# Mutating a nanobody against the RNA polymerase omega subunit

An arginine on a helix, its charged tip carried on a long hydrocarbon stem, marks this site on the omega subunit of DNA-directed RNA polymerase from Campylobacterota. Beside it lie small and hydrophobic side chains and a loop whose backbone is available for hydrogen bonding. All structures and binding effects described here were computed, and none was measured.

Target sequence: MQRMEEIAFKALNRVNNDRYLLANILFARIDELSKGAKPLVNMDVKKHKLTDIAMTEVAEGKIALSQIDQL

Starting nanobody (VHH): QVQLVESGGGSVQAGGSLRLSCAASGRTISKYDMAWFRQAPGKERENVAVISSSGRSTYYAESVKGRFTISRDNAKNTVYLQMNSLKPEDTAVYYCAAVRATYYLVVAPEGYDYWGQGTQVTVSS

This is the structural model for those sequences.
């Protein structure tokens, strides 16, 4: 079982340690989850913080960042 | 209310090329991110490629990088997958999928709202 510190490290590595890009992805994903979007990982919105769900989705490669559209 | 129909599948020898098309109807795809997925018998459906609604962003599975190219023509409401240097491991049913564009690209199949019925690609050695 991974701790959230390890998951956050993996998510940051997926965006080449660009904390600004990671934050923007997380904000956008958290907004979608708060509006009822289905989690893309096996985590229940009633048992887990949305930030933890979104972070895990990035860490596990369920959503991705394009290097070209970094606006 | 987006309908997706794939075409262009078939059989080809290893090293060959195929071009898949995905024709969309019901709505324009101009506000949709589009993706190709594939599923081989007994395996999970996996992402092959994603293209953003503007066409400026793409994502490729590592197994197809350098060999496959996703593209879109919003005026024709169509998405394409050019598949070069095909290998027997590329044998699968290929699906086109769509989801409303957002700030990130969705790779997981569970994040897509609209799906085609698939087209078979068979690569013989």
């Amino acid at each position: 079982m991974q701790r959230m510190e390890e998951i956050a490290f993996k998510a940051l590595n997926r965006v080449n340690n660009d904390r600004y890009l990671l934050a923007n992805i997380l904000f956008a994903r958290i907004d979608e989850l708060s509006k009822g979007a289905k989690p893309l990982v096996n985590m229940d919105v009633k048992k887990h913080k949305l930030t933890d769900i979104a972070m895990t989705e990035v860490a596990e490669g369920k959503i991705a960042l394009s290097q070209i559209d970094q606006l | 209310q987006v309908q997706l129909v794939e075409s262009g599948g078939g059989s080809v020898q290893a090293g060959g090329s195929l071009r898949l098309s995905c024709a969309a109807s019901g709505r324009t795809i101009s506000k949709y991110d589009m993706a190709w997925f594939r599923q081989a018998p007994g395996k999970e459906r996996e992402n092959v490629a994603v293209i953003s609604s503007s066409g400026r962003s793409t994502y490729y599975a590592e197994s197809v990088k350098g060999r496959f190219t996703i593209s879109r023509d919003n005026a024709k409401n169509t998405v394409y997958l050019q598949m070069n240097s095909l290998k027997p491991e590329d044998t699968a049913v290929y699906y086109c999928a769509a989801v409303r564009a957002t700030y990130y690209l969705v790779v997981a199949p569970e994040g897509y709202d609209y799906w085609g019925q698939g087209t078979q690609v068979t690569v013989s050695s």

Residues are numbered sequentially along each chain, without an antibody numbering scheme. At the start, the binder's CDR3 made most of the contacts. Its Y103 and Y104 lay against the target helix bearing R29, while L105, V107 and A108 formed backbone hydrogen bonds with target K62 and A64. From CDR2, S57 and Y59 touched target S66 and A64. Each mutant was built from, and compared with, the current lead, initially this starting design.

## V106→E

The binder's V106, in CDR3, lightly brushed target L40, K62 and I63. Glutamate here was predicted to be severely damaging. The mutant had no reliable modelled placement, so its contacts could not be read. A carboxylate may have been poorly suited to the hydrophobic surroundings of L40 and I63.

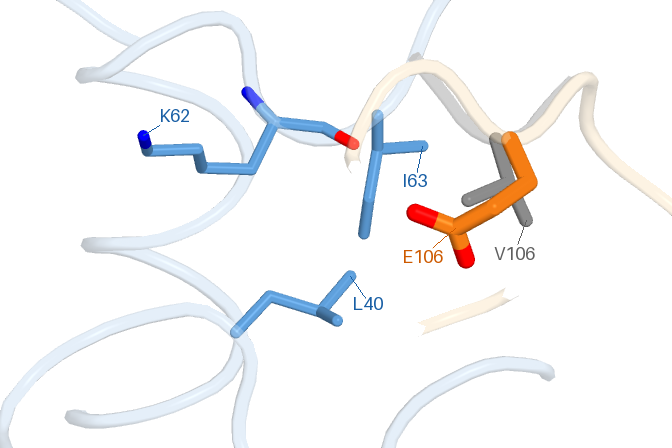
V106→E beside target L40, K62 and I63, with the old side chain in gray, the new one in orange and target residues in blue. Throughout, dashed lines are the polar contacts of just the one model drawn; some don't hold up in repeat predictions, and the text doesn't count them.

## L105→Y + V107→Q

These CDR3 residues bonded through their backbones to target A64 and K62, respectively, and V107 also rested against K62 and I63. The double mutant was far less likely to bind, by the model, and its position on the target was uncertain. Added bulk at 105 or polarity at 107 could have upset the backbone pairing, but their effects could not be separated.

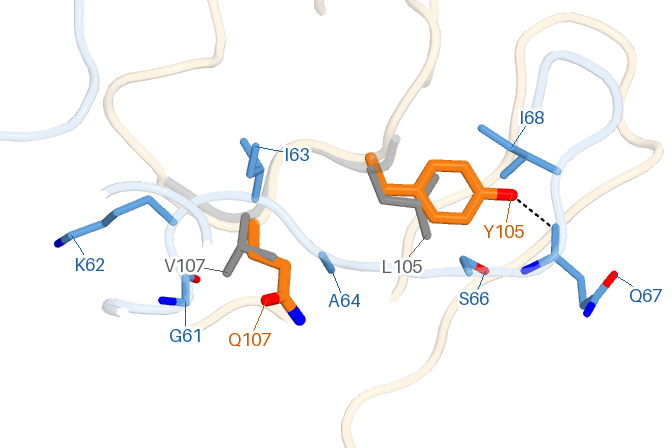
L105→Y + V107→Q near the target's G61 to A64 stretch, S66, Q67 and I68.

## G111→L

G111 of CDR3 made only glancing contact with target L40. Leucine was expected to hurt greatly, and no dependable complex emerged. Glycine fits tight spaces and unusual backbone angles, so leucine may have crowded or reshaped the loop.

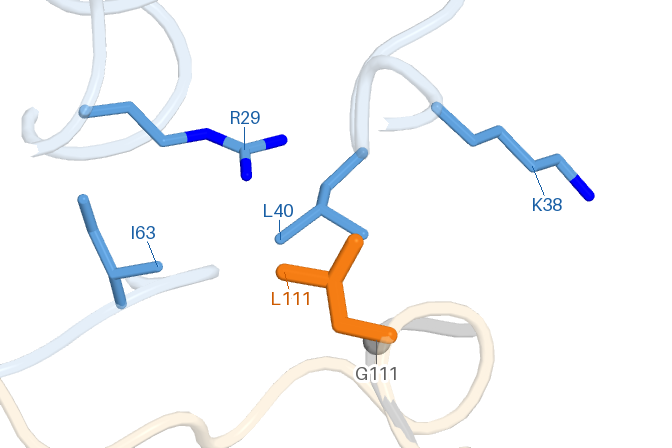
G111→L, superimposed on the earlier design's pose, with target R29, K38, L40 and I63.

## A108→D

The binder's A108 sat against target L40 and K62 and hydrogen-bonded to the K62 backbone. Aspartate was predicted to be tolerated, with little change, and the starting design remained the current lead. D108 kept these contacts and added a salt bridge to K62, while binder E110 formed one with target K38. Surface ion pairs often gain little because both charges must shed water, which may explain the result.

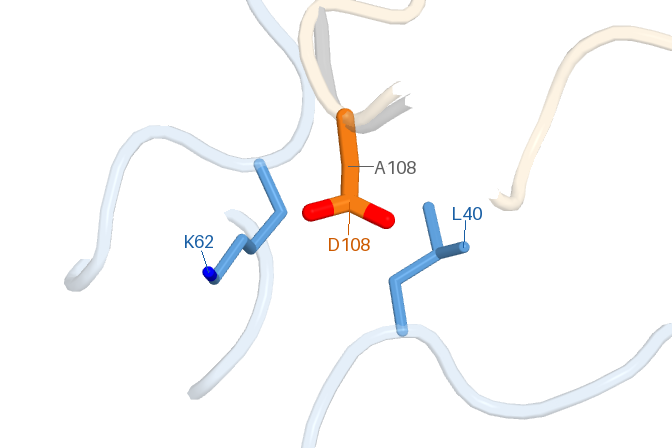
A108→D next to target L40 and K62.

## V107→L

V107 of CDR3 lay against target K62 and I63 and bonded to the K62 backbone. Leucine was predicted to boost binding, and this mutant became the current lead. L107 preserved those interactions and reached target G61 and A64 as well, although binder Y59 lost touch with A64. The longer nonpolar side chain probably covered the target loop more fully.

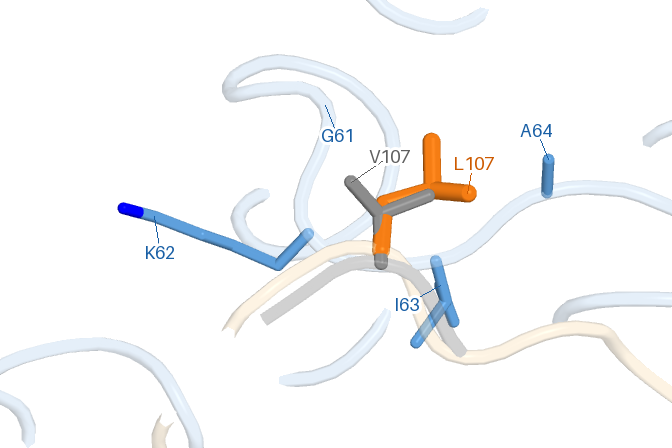
V107→L along target G61, K62, I63 and A64.

## V99→R + L105→V

In CDR3, V99 had no persistent target contact, while L105 bonded to the backbone of target A64 and touched S66. Together the mutations were expected to hurt, and they were dropped.

R99 formed a salt bridge with target E32 but approached the positive R29. V105 kept its backbone bond and rested against A64 and S66. Binder Y59 and Y103 regained contact with target A64 and N24, but L107 lost G61 and I63, and A108 lost its bond to K62. Charge repulsion was a plausible cause, though this pair alone could not establish it.

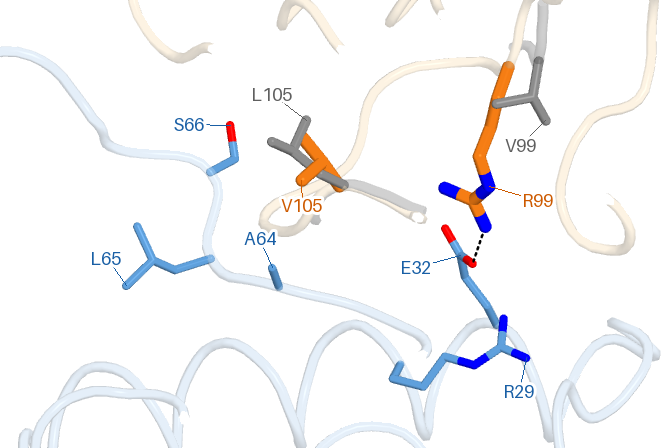
V99→R + L105→V with target R29, E32, A64, L65 and S66.

## R56→S + Y103→P

R56 in CDR2 skimmed target Q67, and Y103 in CDR3 by now only grazed target A28 and S66. This combination was predicted to be advantageous and became the current lead. P103 settled against A28, S56 lightly touched target Q67 and D69, and binder Y59 returned to target A64. Proline may have stiffened CDR3 while offering a compact nonpolar surface to the helix, but neither mutation was tested alone.

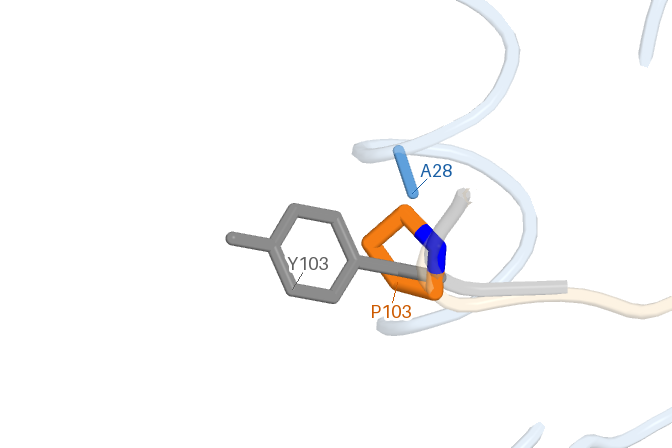
Y103→P beside target A28.

## A108→E

In the current lead, binder A108 touched target K62 and bonded to its backbone. Glutamate was predicted to diminish binding sharply. E108 nevertheless kept those interactions, touched target L40 and formed a salt bridge with K62, while binder Y59 lost A64. These contacts did not explain so large a decline. Aspartate had been tolerated in an earlier background, so negative charge alone was an unlikely cause.

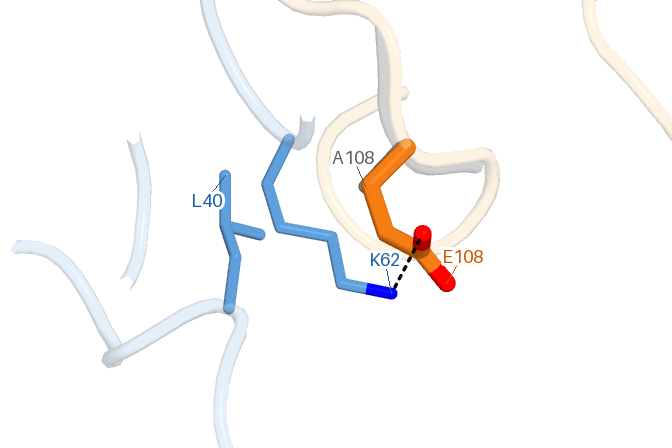
A108→E with target L40 and K62.

## Y104→H + L105→F

The binder's Y104 nestled among target I25, A28, R29, E32 and I63 and hydrogen-bonded to R29. Its neighbour L105 bonded to target A64 and touched S66. By the model, the mutant was much less likely to bind.

H104 gained a hydrogen bond to E32 and still touched E32 and I63, but lost I25, A28 and R29. F105 kept the leucine's contacts, while binder S57 left S66. The smaller, more polar histidine probably failed to span helix and loop, although phenylalanine may have contributed.

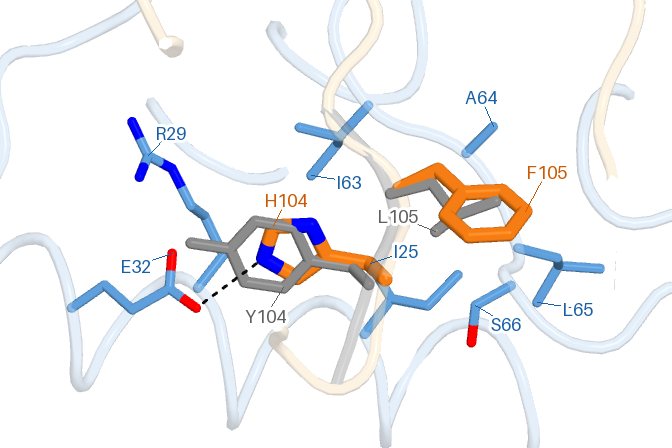
Y104→H + L105→F among target I25, R29, E32, I63, A64, L65 and S66.

## S56→G

S56 of CDR2 made faint contact with target Q67 and D69. Glycine left predicted binding essentially unchanged and was not retained. G56 was equally peripheral, brushing target I68 and L71, which suggested that the serine side chain contributed little.

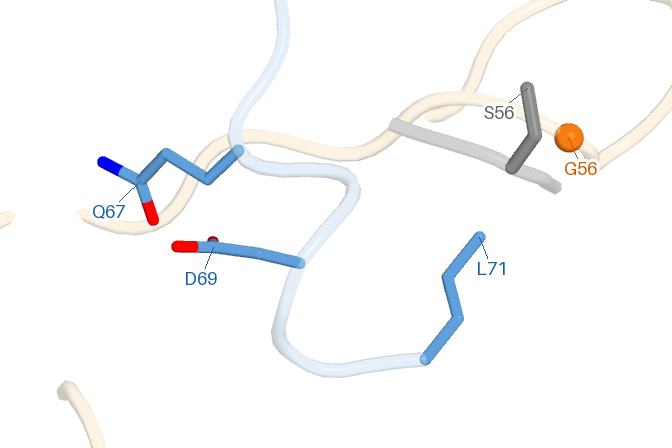
S56→G near target Q67, D69 and L71.

## V106→M

Binder V106 still only skirted target L40, K62 and I63. Methionine was expected to hurt, although M106 made firmer contact with L40 and I63. With glutamate also faring poorly, compact, branched valine may have supported the shape of CDR3 better than a long, flexible side chain.

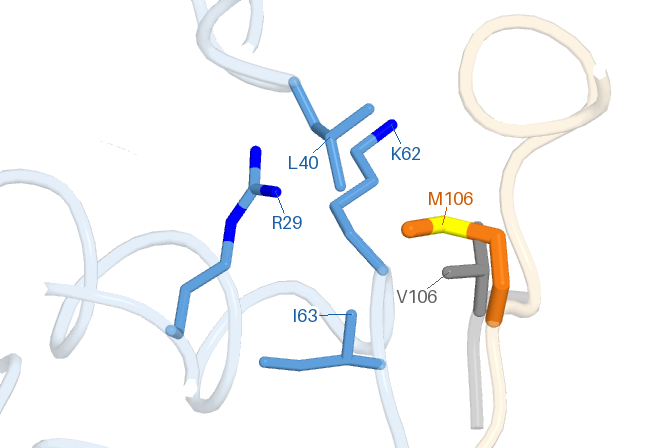
V106→M with target R29, L40, K62 and I63.

## T102→S + L105→H

In CDR3, T102 leaned on target E32, and L105 bonded to target A64 and touched S66. The pair was predicted to diminish binding. S102 had no lasting target contact, whereas H105 retained the leucine's interactions. Losing the threonine methyl group, placing a polar ring at 105, or both could have been responsible.

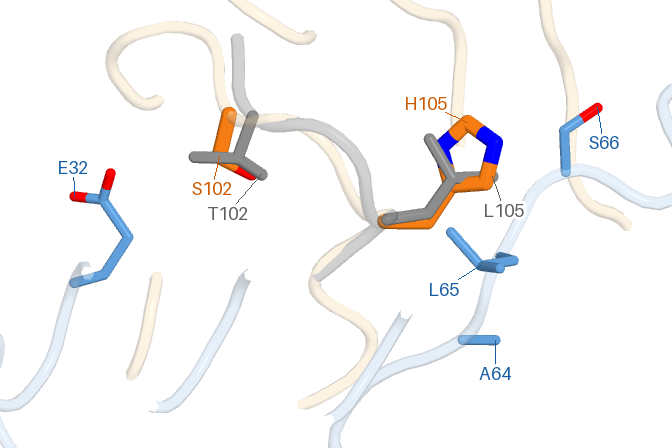
T102→S + L105→H near target E32, A64, L65 and S66.

## L105→V

This mutation changed only binder L105, with its backbone bond to target A64 and its contact with S66. The mutant was more likely to bind, by the model, and became the current lead.

V105 kept the bond and touched target L65 as well as S66. Binder S57 lost S66, but Y59 now met target Q67, and framework residue Y60 made a backbone hydrogen bond to Q67. Valine favors an extended backbone, and its smaller size may have let the neighbouring binder strand approach. This cast suspicion on R99 in the earlier pairing, though the background had since changed.

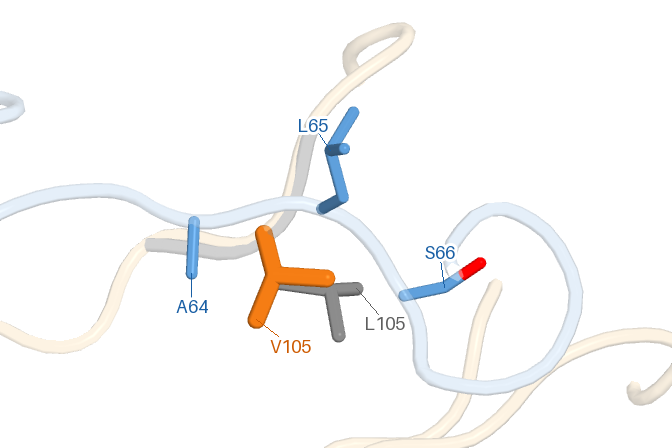
L105→V against target A64, L65 and S66.

## T58→S

T58 in CDR2 formed a hydrogen bond with target Q67, backbone to backbone. Serine was predicted to be tolerated, with no clear gain, so threonine stayed. S58 made the same bond, which evidently did not need the methyl group.

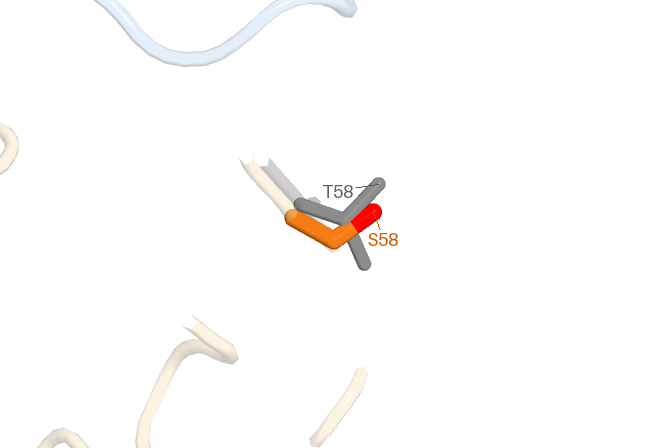
T58→S, with no target residue near enough to be drawn.

## S57→M + V99→R

S57 in CDR2 grazed target S66 and I68, while V99 in CDR3 made no steady contact. The combination was predicted to be highly damaging. M57 lay more firmly against S66 and I68, and R99 again paired with target E32 close to R29. Binder Y104 exchanged its packing against E32 for a hydrogen bond. Arginine may have disturbed the tyrosine's surroundings, but the methionine's share was unknown.

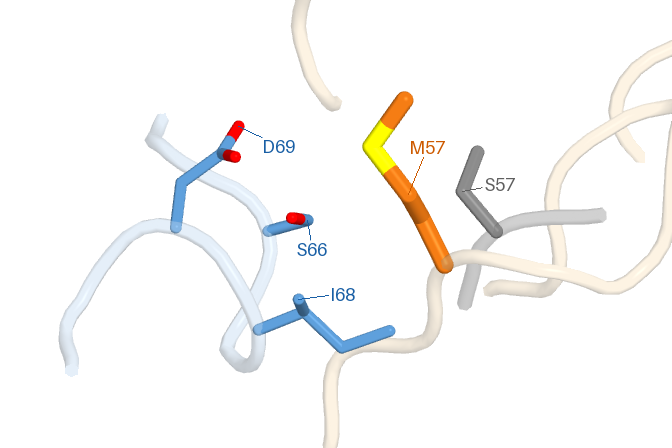
S57→M beside target S66, I68 and D69.

## T58→S + V99→R

Binder T58 bonded to the backbone of target Q67, and V99 remained without a regular partner. These mutations were expected to hurt substantially, and the current lead stood. S58 preserved its bond, while R99 once more bridged to target E32 near R29. Because T58→S alone had been neutral in the same background, arginine was the likely cause. Repulsion from R29 probably outweighed the salt bridge.

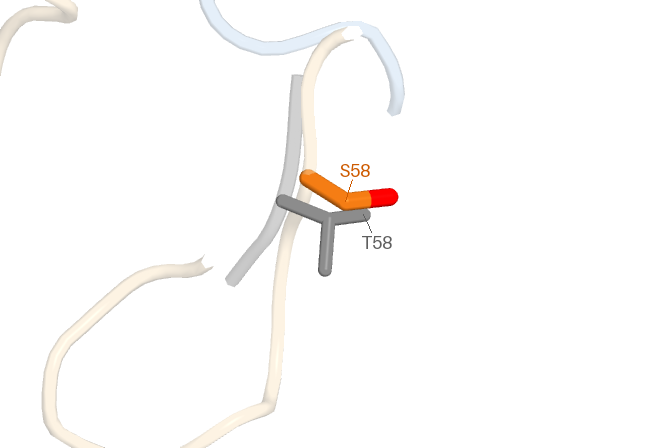
T58→S in the double mutant, with no target residue within drawing range.

## The final design

The best design carried R56→S + Y103→P + L105→V + V107→L. It had a confidently modelled interface and was far more likely to bind, by the model, than the starting nanobody.

Final sequence: QVQLVESGGGSVQAGGSLRLSCAASGRTISKYDMAWFRQAPGKERENVAVISSSGSSTYYAESVKGRFTISRDNAKNTVYLQMNSLKPEDTAVYYCAAVRATPYVVLAPEGYDYWGQGTQVTVSS

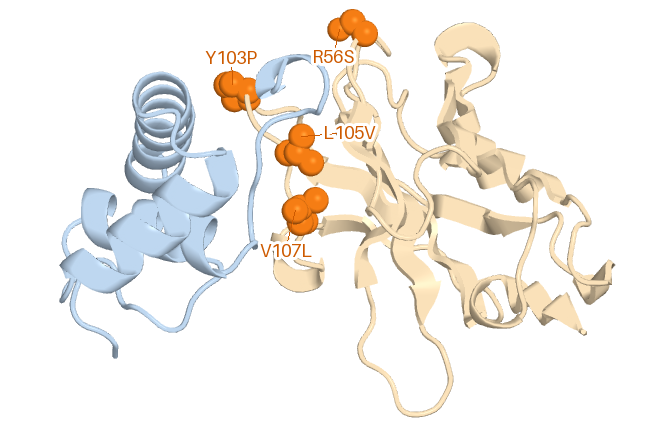
The final complex, with the target in pale blue, the binder in pale orange and the mutated side chains as orange spheres.

## What the predictions favor

The predictions favored a binder that paired with the target's loop backbone: L107 and A108 with target K62, V105 with target A64, and T58 and Y60 with target Q67. Binder Y59 added an aromatic surface against A64 and Q67. Along CDR3, the preferred side chains were nonpolar and modest in size, with valine at 105 and 106, leucine at 107, alanine at 108 and glycine at 111.

At the helix, the favored arrangement had binder Y104 spanning target I25, A28, R29, E32 and I63, with its hydrogen bond to R29. Proline at 103 lay against A28, though its benefit was seen only together with R56→S. Binder positions 56 and 58 accepted small substitutions.

The predictions argued against arginine at binder position 99, longer side chains at 106, glutamate at 108 and leucine at 111. Rings at 105 appeared only in double mutants, all unfavorable. No mutant with a new salt bridge improved predicted binding, so close nonpolar fit around intact backbone hydrogen bonds appeared to suit this target better than added charge.